# Fitting an antibody to a Nocardia FHA domain

How do you grip a surface that mixes greasy patches, polar groups and charges of both signs? That is the problem at this site on an FHA domain-containing protein from Nocardia, and our binder is an antibody Fv. Every structure and binding effect here is inferred by computation rather than observed.

Target: MRPVLDRAVGALILENGTAYPLDRPYVIGRGPQADDAVRAATAAPIVIQRDRHVSRVHAYVSVDDGKVFVRDATATSGTFIAPPGTDQWTRITTSPTELRPGWSVRISDRVLTYRPDDHPTP

Starting design: VH: EVQLVQSGAEVKKPGASVKVSCKASGYTFTDYAMHWVRQAPGQGLEWIGGIIIRFDYTFYRRKFQGRVTMTADTSTSTVYMELSSLRSEDTAVYYCARQLGQLSPYDYWGQGTLVTVSS VL: DVQVTQSPSSLSASVGDRVTITCRSSESVLDSDGKSQLSWYLHKPGKAPQLLIYEASTRASGVPDRFSGSGSGTDFTLTISSLQPEDFATYYCQQTLESPFTFGQGTKVEIK

Co-folded model of the target and the binder:
Amino acid sequence: MRPVLDRAVGALILENGTAYPLDRPYVIGRGPQADDAVRAATAAPIVIQRDRHVSRVHAYVSVDDGKVFVRDATATSGTFIAPPGTDQWTRITTSPTELRPGWSVRISDRVLTYRPDDHPTP
Amino acid sequence: EVQLVQSGAEVKKPGASVKVSCKASGYTFTDYAMHWVRQAPGQGLEWIGGIIIRFDYTFYRRKFQGRVTMTADTSTSTVYMELSSLRSEDTAVYYCARQLGQLSPYDYWGQGTLVTVSS
Amino acid sequence: DVQVTQSPSSLSASVGDRVTITCRSSESVLDSDGKSQLSWYLHKPGKAPQLLIYEASTRASGVPDRFSGSGSGTDFTLTISSLQPEDFATYYCQQTLESPFTFGQGTKVEIK
């Protein structure tokens, strides 16, 4: 059984319901284990399977002072973000861009949504 | 002891809506996702969708998108599934099921709720 | 969508028989952790489905040893080593790697 998430600012949730707790940095890609941070265990991988348009190392996610940031890793197909409830995707750069609660990041045709922790814990 | 207790059988006319409840007990309600699965007479099991309760995140099978809404009430540990614009082919037993863990199957199921749609 | 197909659709067997049911997915259901997200359920009329096997081969709590699962990626097998009277039911496989989380069409195991 996979553990329930510990307290974090929230999670990035992939469309299949897989939740990645935002208490650590991530590398998103088709083969993110190629990234030095994943090999050094200073970031965790988010693997996007079965999509040839996803770069091996596609995007980076970081958490700094309770805020979530995403940046493109010079991915061929680009990395995009959108506010909640819209399909208006904005391409981001290799510089960190804040991902606000409820916003989504798109990698090729795959979408991850930042959901805040809706379970208040004292 | 984990229990999922669903609301009673419903008889509806085409075009109506139905809201089925699933009350959970015996575990930390917000630590698990809840899914809904149905079985029409003479048919196999069909996944409808799910809700990750902690994050209030829903995801639905495409054929139900726009007709189904799943919600959770953490104060009563109850999940609801509402299906609108009912058709005769929506006649089925509807089950709620607790997801064992991420990407995992369903270890506990409700007893089922028969929804009959007839003119 | 990932399709899962069971074989056979039905079978007749006697108590004590060894029963084998197969499930094939149209895409690999192997996740990035090397686990195949394929599960098996037992379903009797008027009752809720019961989880038997998850991650292709892990027996759920309280499930008798006669039930075993094997396979990886796309090809999976449920085996009942010695069929018991309570095992006459319909069996379903399900993949939970990608939404929609599809079930096989079912395999009805009937008394001979």

Numbering is sequential along each chain. Binder residues carry a VH or VL label, and the others belong to the target. Each trial modifies the template, our best design so far.

## 1. VL S32R

We begin in CDR-L1, where VL Ser32 rests against Val47 and makes a backbone hydrogen bond to Gln49. The change is to arginine, and the predicted hold on the target is much looser.

The variant cannot be placed reliably, so its contacts are unknown. Plausibly, a long cation is too much for a spot that accommodates serine. We keep the starting design.

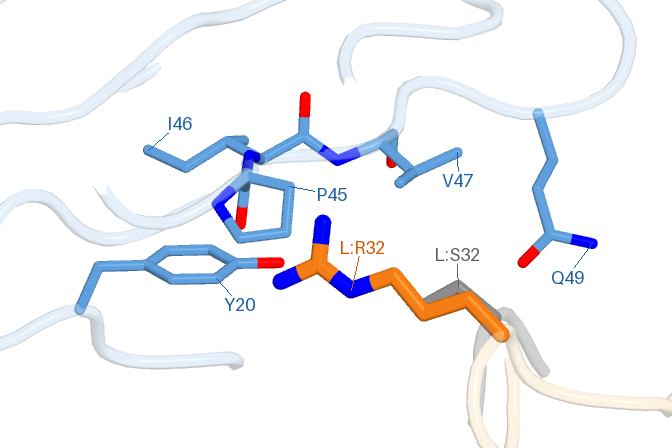
VL S32R is laid onto the earlier design's pose near Val47 and Gln49, with the old side chain gray, the new one orange and target residues blue. Each close-up shows one of several predicted models, with close polar atoms joined by dashes; the text follows the consensus of the predictions, so the two can differ.

## 2. VH F55Y

In CDR-H2, VH Phe55 lies against Gly10, Ala11, Ile13 and Asp117, with a backbone hydrogen bond to Arg115. Tyrosine adds a hydroxyl. Against the template, this variant wins on predicted affinity.

The residue retains its contacts and now also packs against Ala19 and Arg115, while VL Glu98 gains a salt bridge with Arg110. The extended ring probably covers this patch more fully. VH F55Y enters the template.

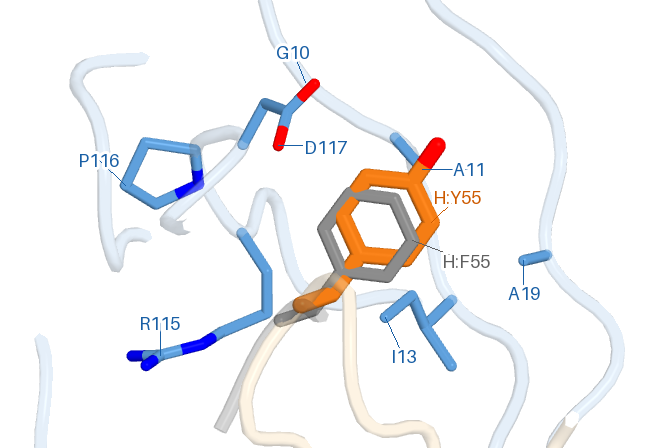
VH F55Y is shown with Gly10, Ala11, Ile13, Ala19, Arg115 and Asp117.

## 3. VH Q102T

Now to CDR-H3, where VH Gln102 touches Thr18 and Ala19 and hydrogen-bonds to the Ala19 backbone. Taken on its own, the mutation to threonine appears to disfavor modelled binding.

Threonine holds only Thr18, and the VL Glu98 bridge to Arg110 disappears. The shorter side chain seems unable to reach the strand's backbone, so glutamine stays.

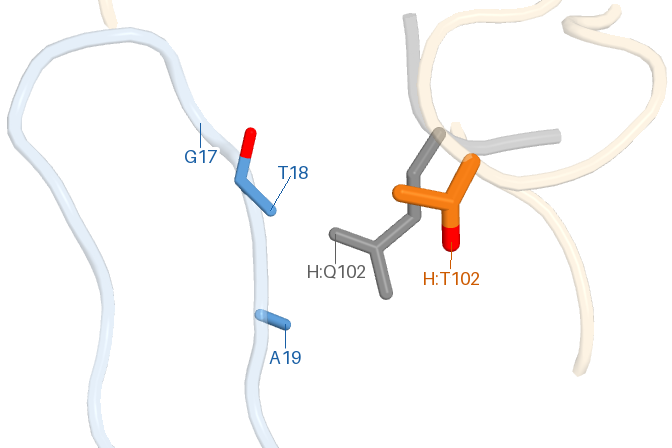
VH Q102T is shown beside Gly17, Thr18 and Ala19.

## 4. VL E98G

VL Glu98, in CDR-L3, leans on Arg50 and forms salt bridges with Arg50 and Arg110. We evaluate glycine here, and the computed call is unfavorable.

Glycine merely grazes Asn16, and VL Phe101 loses its own contact with that residue. Lost charge pairing is the likely cost, though added flexibility may contribute. The template stands.

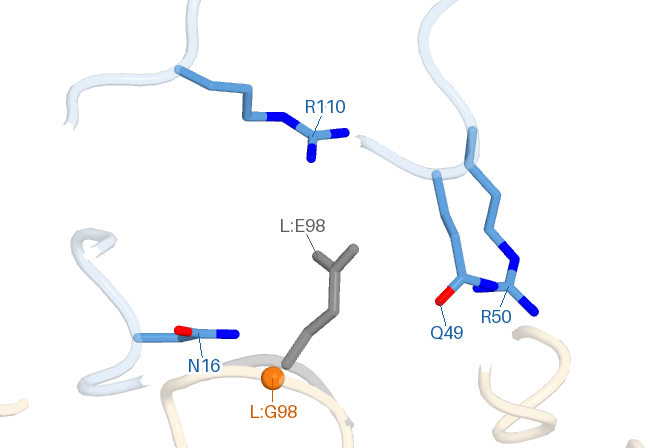
VL E98G appears with Asn16, Gln49, Arg50 and Arg110.

## 5. VH Y57S

Back in CDR-H2, VH Tyr57 lies across Ile13 and Arg115. With serine in its place, the predicted interaction is severely undermined.

No dependable binding arrangement emerges. Presumably, serine's hydroxyl cannot substitute for a broad ring covering isoleucine and arginine. We retain tyrosine.

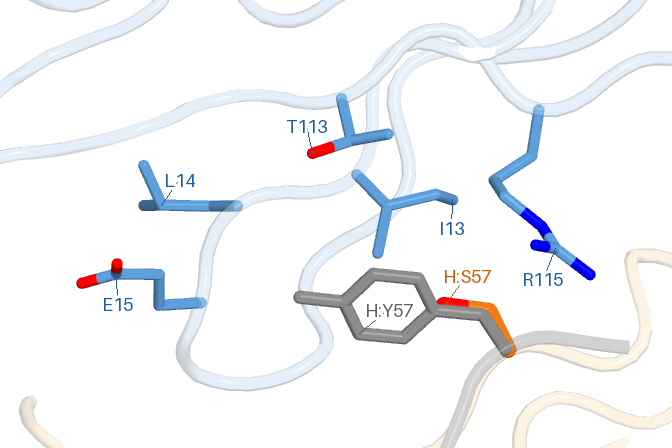
VH Y57S is shown near Ile13, Thr113 and Arg115.

## 6. VL E98K

Here lysine reverses the charge of VL Glu98, the partner of Arg50 and Arg110. This variant is expected to bind far less tightly than the template.

Its position on the target is uncertain, but repulsion from the arginines would explain why reversing the charge costs more than removing it. Glutamate stays.

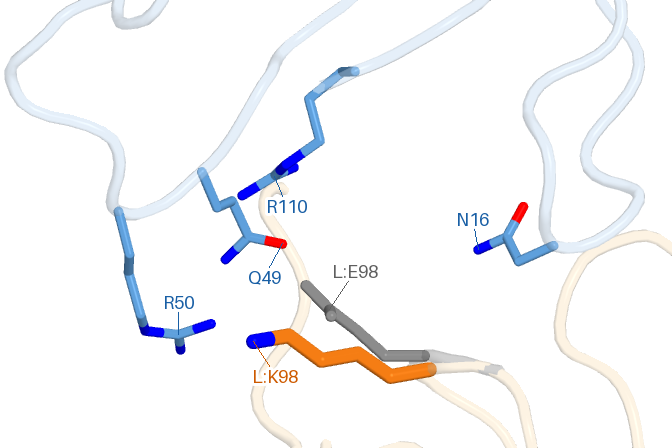
VL E98K is drawn with Asn16, Gln49, Arg50 and Arg110.

## 7. VH Q102V

We return to VH Gln102, which contacts Thr18 and bonds to the Ala19 backbone. The change is to valine, and the modelled hold is much looser.

Like threonine, valine touches only Thr18, and the VL Glu98 bridge to Arg110 goes. A new backbone hydrogen bond from VH Asp56 to Arg115 does not compensate. Losing Ala19 probably hurts again, although the contacts do not explain why valine fares worse than threonine. The template stands.

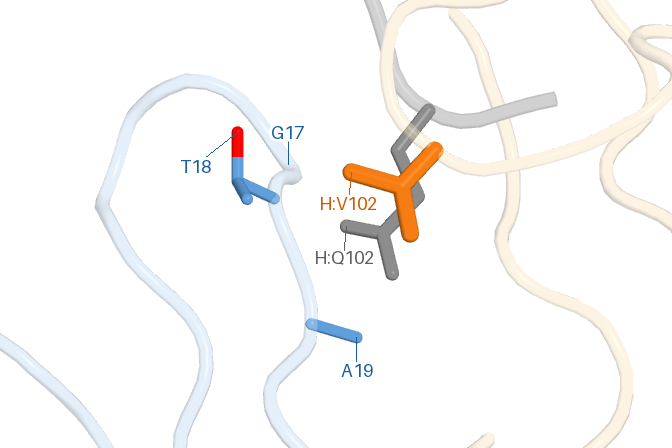
VH Q102V appears beside Gly17, Thr18 and Ala19.

## 8. VH Q102Y

What about tyrosine in place of VH Gln102, next to Thr18 and Ala19? Against the template, this variant loses heavily on predicted affinity.

There is no trustworthy complex to inspect. Since both shorter and bulkier replacements fall behind, the position seems to suit glutamine's slender reach and hydrogen-bonding amide. We keep it.

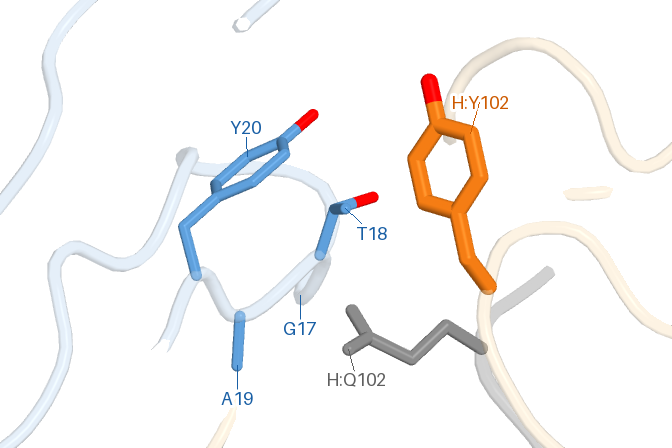
VH Q102Y is shown with Gly17, Thr18, Ala19 and Tyr20.

## 9. VL E98S

Serine puts a small, neutral, polar group where VL Glu98 pairs with Arg50 and Arg110. On its own, this mutation is predicted to disfavor binding.

Serine makes no lasting target contact, and VL Ser32 loses its backbone hydrogen bond to Gln49. Together with glycine and lysine, this suggests a need for negative charge within reach of the arginines. Glutamate remains.

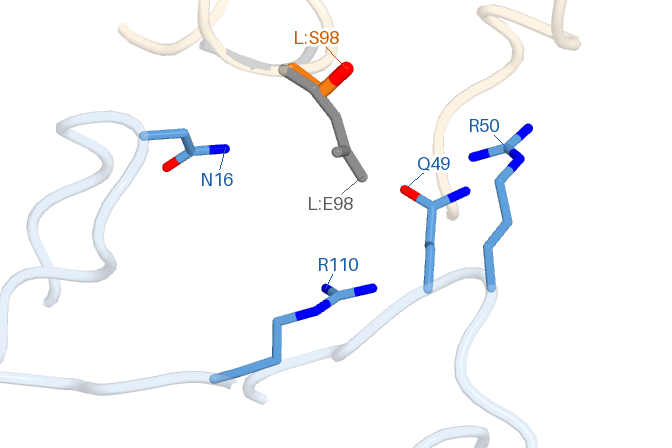
VL E98S is shown with Asn16, Gln49, Arg50 and Arg110.

## 10. VL F101L

Also in CDR-L3, VL Phe101 sits against Asn16. We evaluate leucine, and the computed call is neutral.

Leucine has no persistent contact with the target, so the ring's contact with Asn16 probably contributes little. The template keeps phenylalanine.

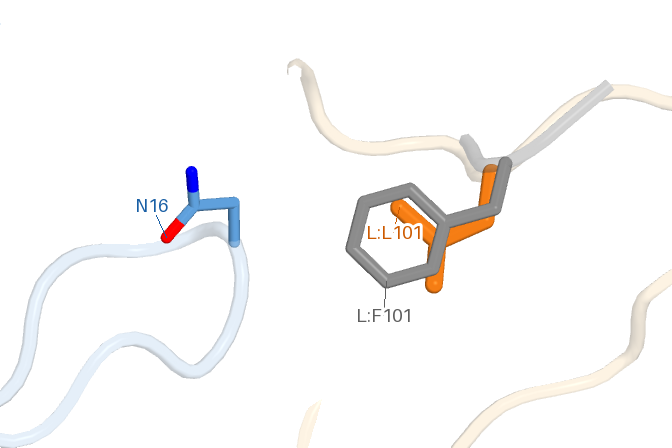
VL F101L is drawn near Asn16.

## 11. VH Y106F

VH Tyr106, in CDR-H3, has no stable contact with the target, and phenylalanine removes its hydroxyl. Due to this mutation, the modelled interaction is reinforced.

The new ring does not engage the target either, so contacts offer no explanation. An effect on the loop's own packing is conceivable. VH Y106F joins VH F55Y in the template.

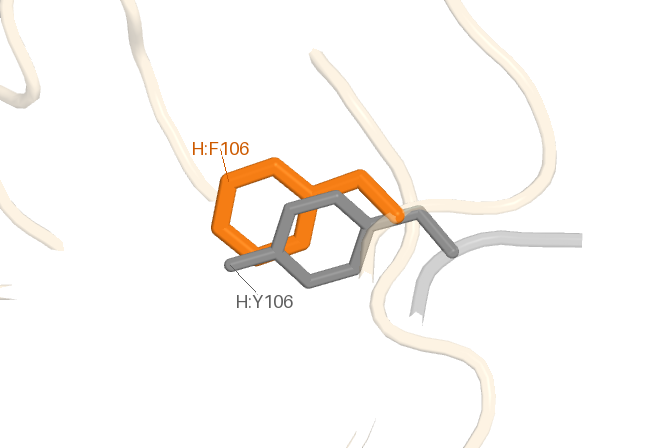
VH Y106F is shown with no target residue close enough to draw.

## 12. VH R54H

VH Arg54, in CDR-H2, packs and forms a salt bridge with Asp117. It also hydrogen-bonds to the His119 backbone, and its own backbone bonds to that of Asp118. The histidine variant is predicted to bind less tightly than the template.

Histidine simply rests on His119. VH Thr30 and the framework residue VH Thr74 lose His119, and VH Tyr55 loses Asp117. Arginine's length and charge likely help hold this target loop in place, so it stays.

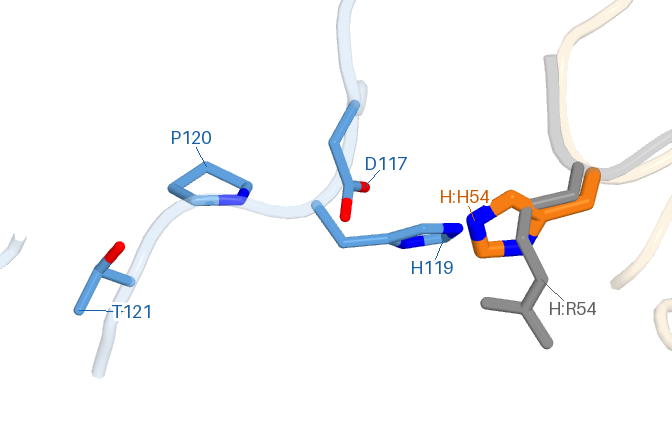
VH R54H appears with Asp117, His119, Pro120 and Thr121.

## 13. VH P105G

VH Pro105 constrains the CDR-H3 backbone without consistently touching the target. The change is to glycine, and the predicted hold is tighter.

Glycine makes no lasting contact itself, but nearby VH Leu103 now meets Asn16. Perhaps the freer backbone lets the loop settle against the target. We carry VH P105G forward.

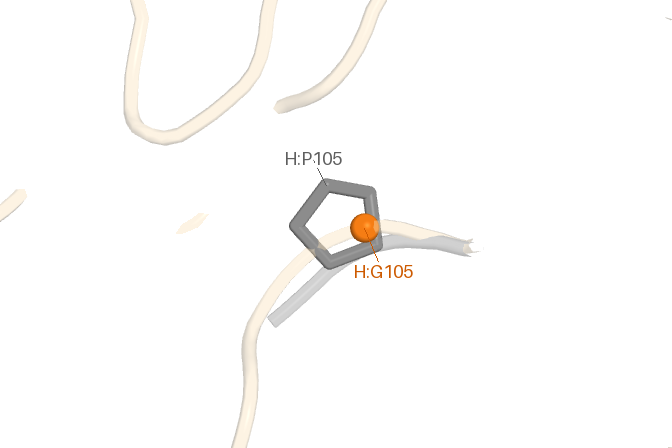
VH P105G is shown with no target residue near enough to include.

## 14. VL D31G

In CDR-L1, VL Asp31 only brushes Gln49. Against the template, the glycine variant roughly ties on predicted affinity.

Glycine brushes Gln49 too, suggesting that the carboxylate adds little here. We leave aspartate in place.

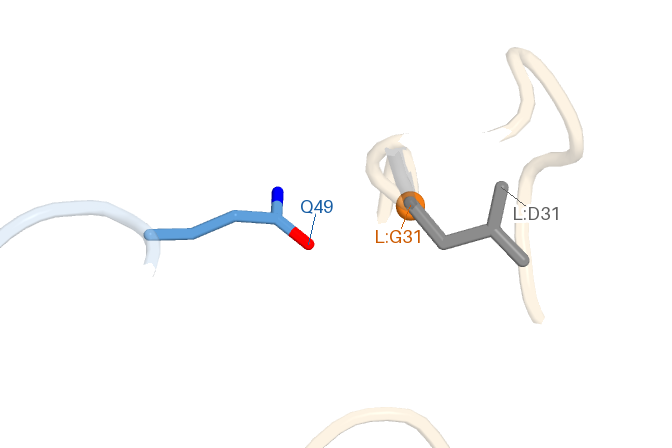
VL D31G is drawn beside Gln49.

## What this target wants

The best design combines VH F55Y+Y106F+P105G and is predicted to bind far better than the start.

Final design: VH: EVQLVQSGAEVKKPGASVKVSCKASGYTFTDYAMHWVRQAPGQGLEWIGGIIIRYDYTFYRRKFQGRVTMTADTSTSTVYMELSSLRSEDTAVYYCARQLGQLSGFDYWGQGTLVTVSS VL: DVQVTQSPSSLSASVGDRVTITCRSSESVLDSDGKSQLSWYLHKPGKAPQLLIYEASTRASGVPDRFSGSGSGTDFTLTISSLQPEDFATYYCQQTLESPFTFGQGTKVEIK

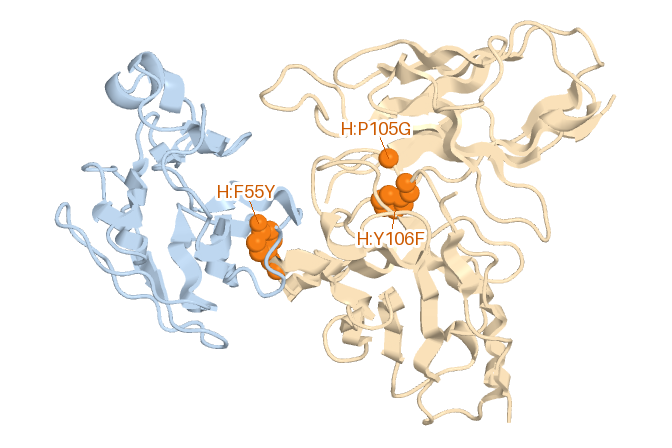
The whole final complex shows the target in pale blue, the binder in pale orange and side chains that differ from the start as orange spheres.

So what do the predictions favor? Over the strand surface around Ile13 and Arg115, they favor aromatic rings, with tyrosine at VH 55 and VH 57. Around these, they favor long polar side chains matched to their partners: VH Arg54 for the Asp117 loop, VH Gln102 for the Ala19 backbone, and VL Glu98 for Arg50 and Arg110. Away from direct contact, they prefer VH Gly105 and VH Phe106, possibly through the shape of CDR-H3.

VL 31 and VL 101 tolerate the replacements tried. The predictions argue against putting arginine in place of the small VL Ser32, stripping the ring from VH Tyr57, shortening VH Arg54, trading away the amide of VH Gln102, and neutralizing or, above all, reversing the charge of VL Glu98.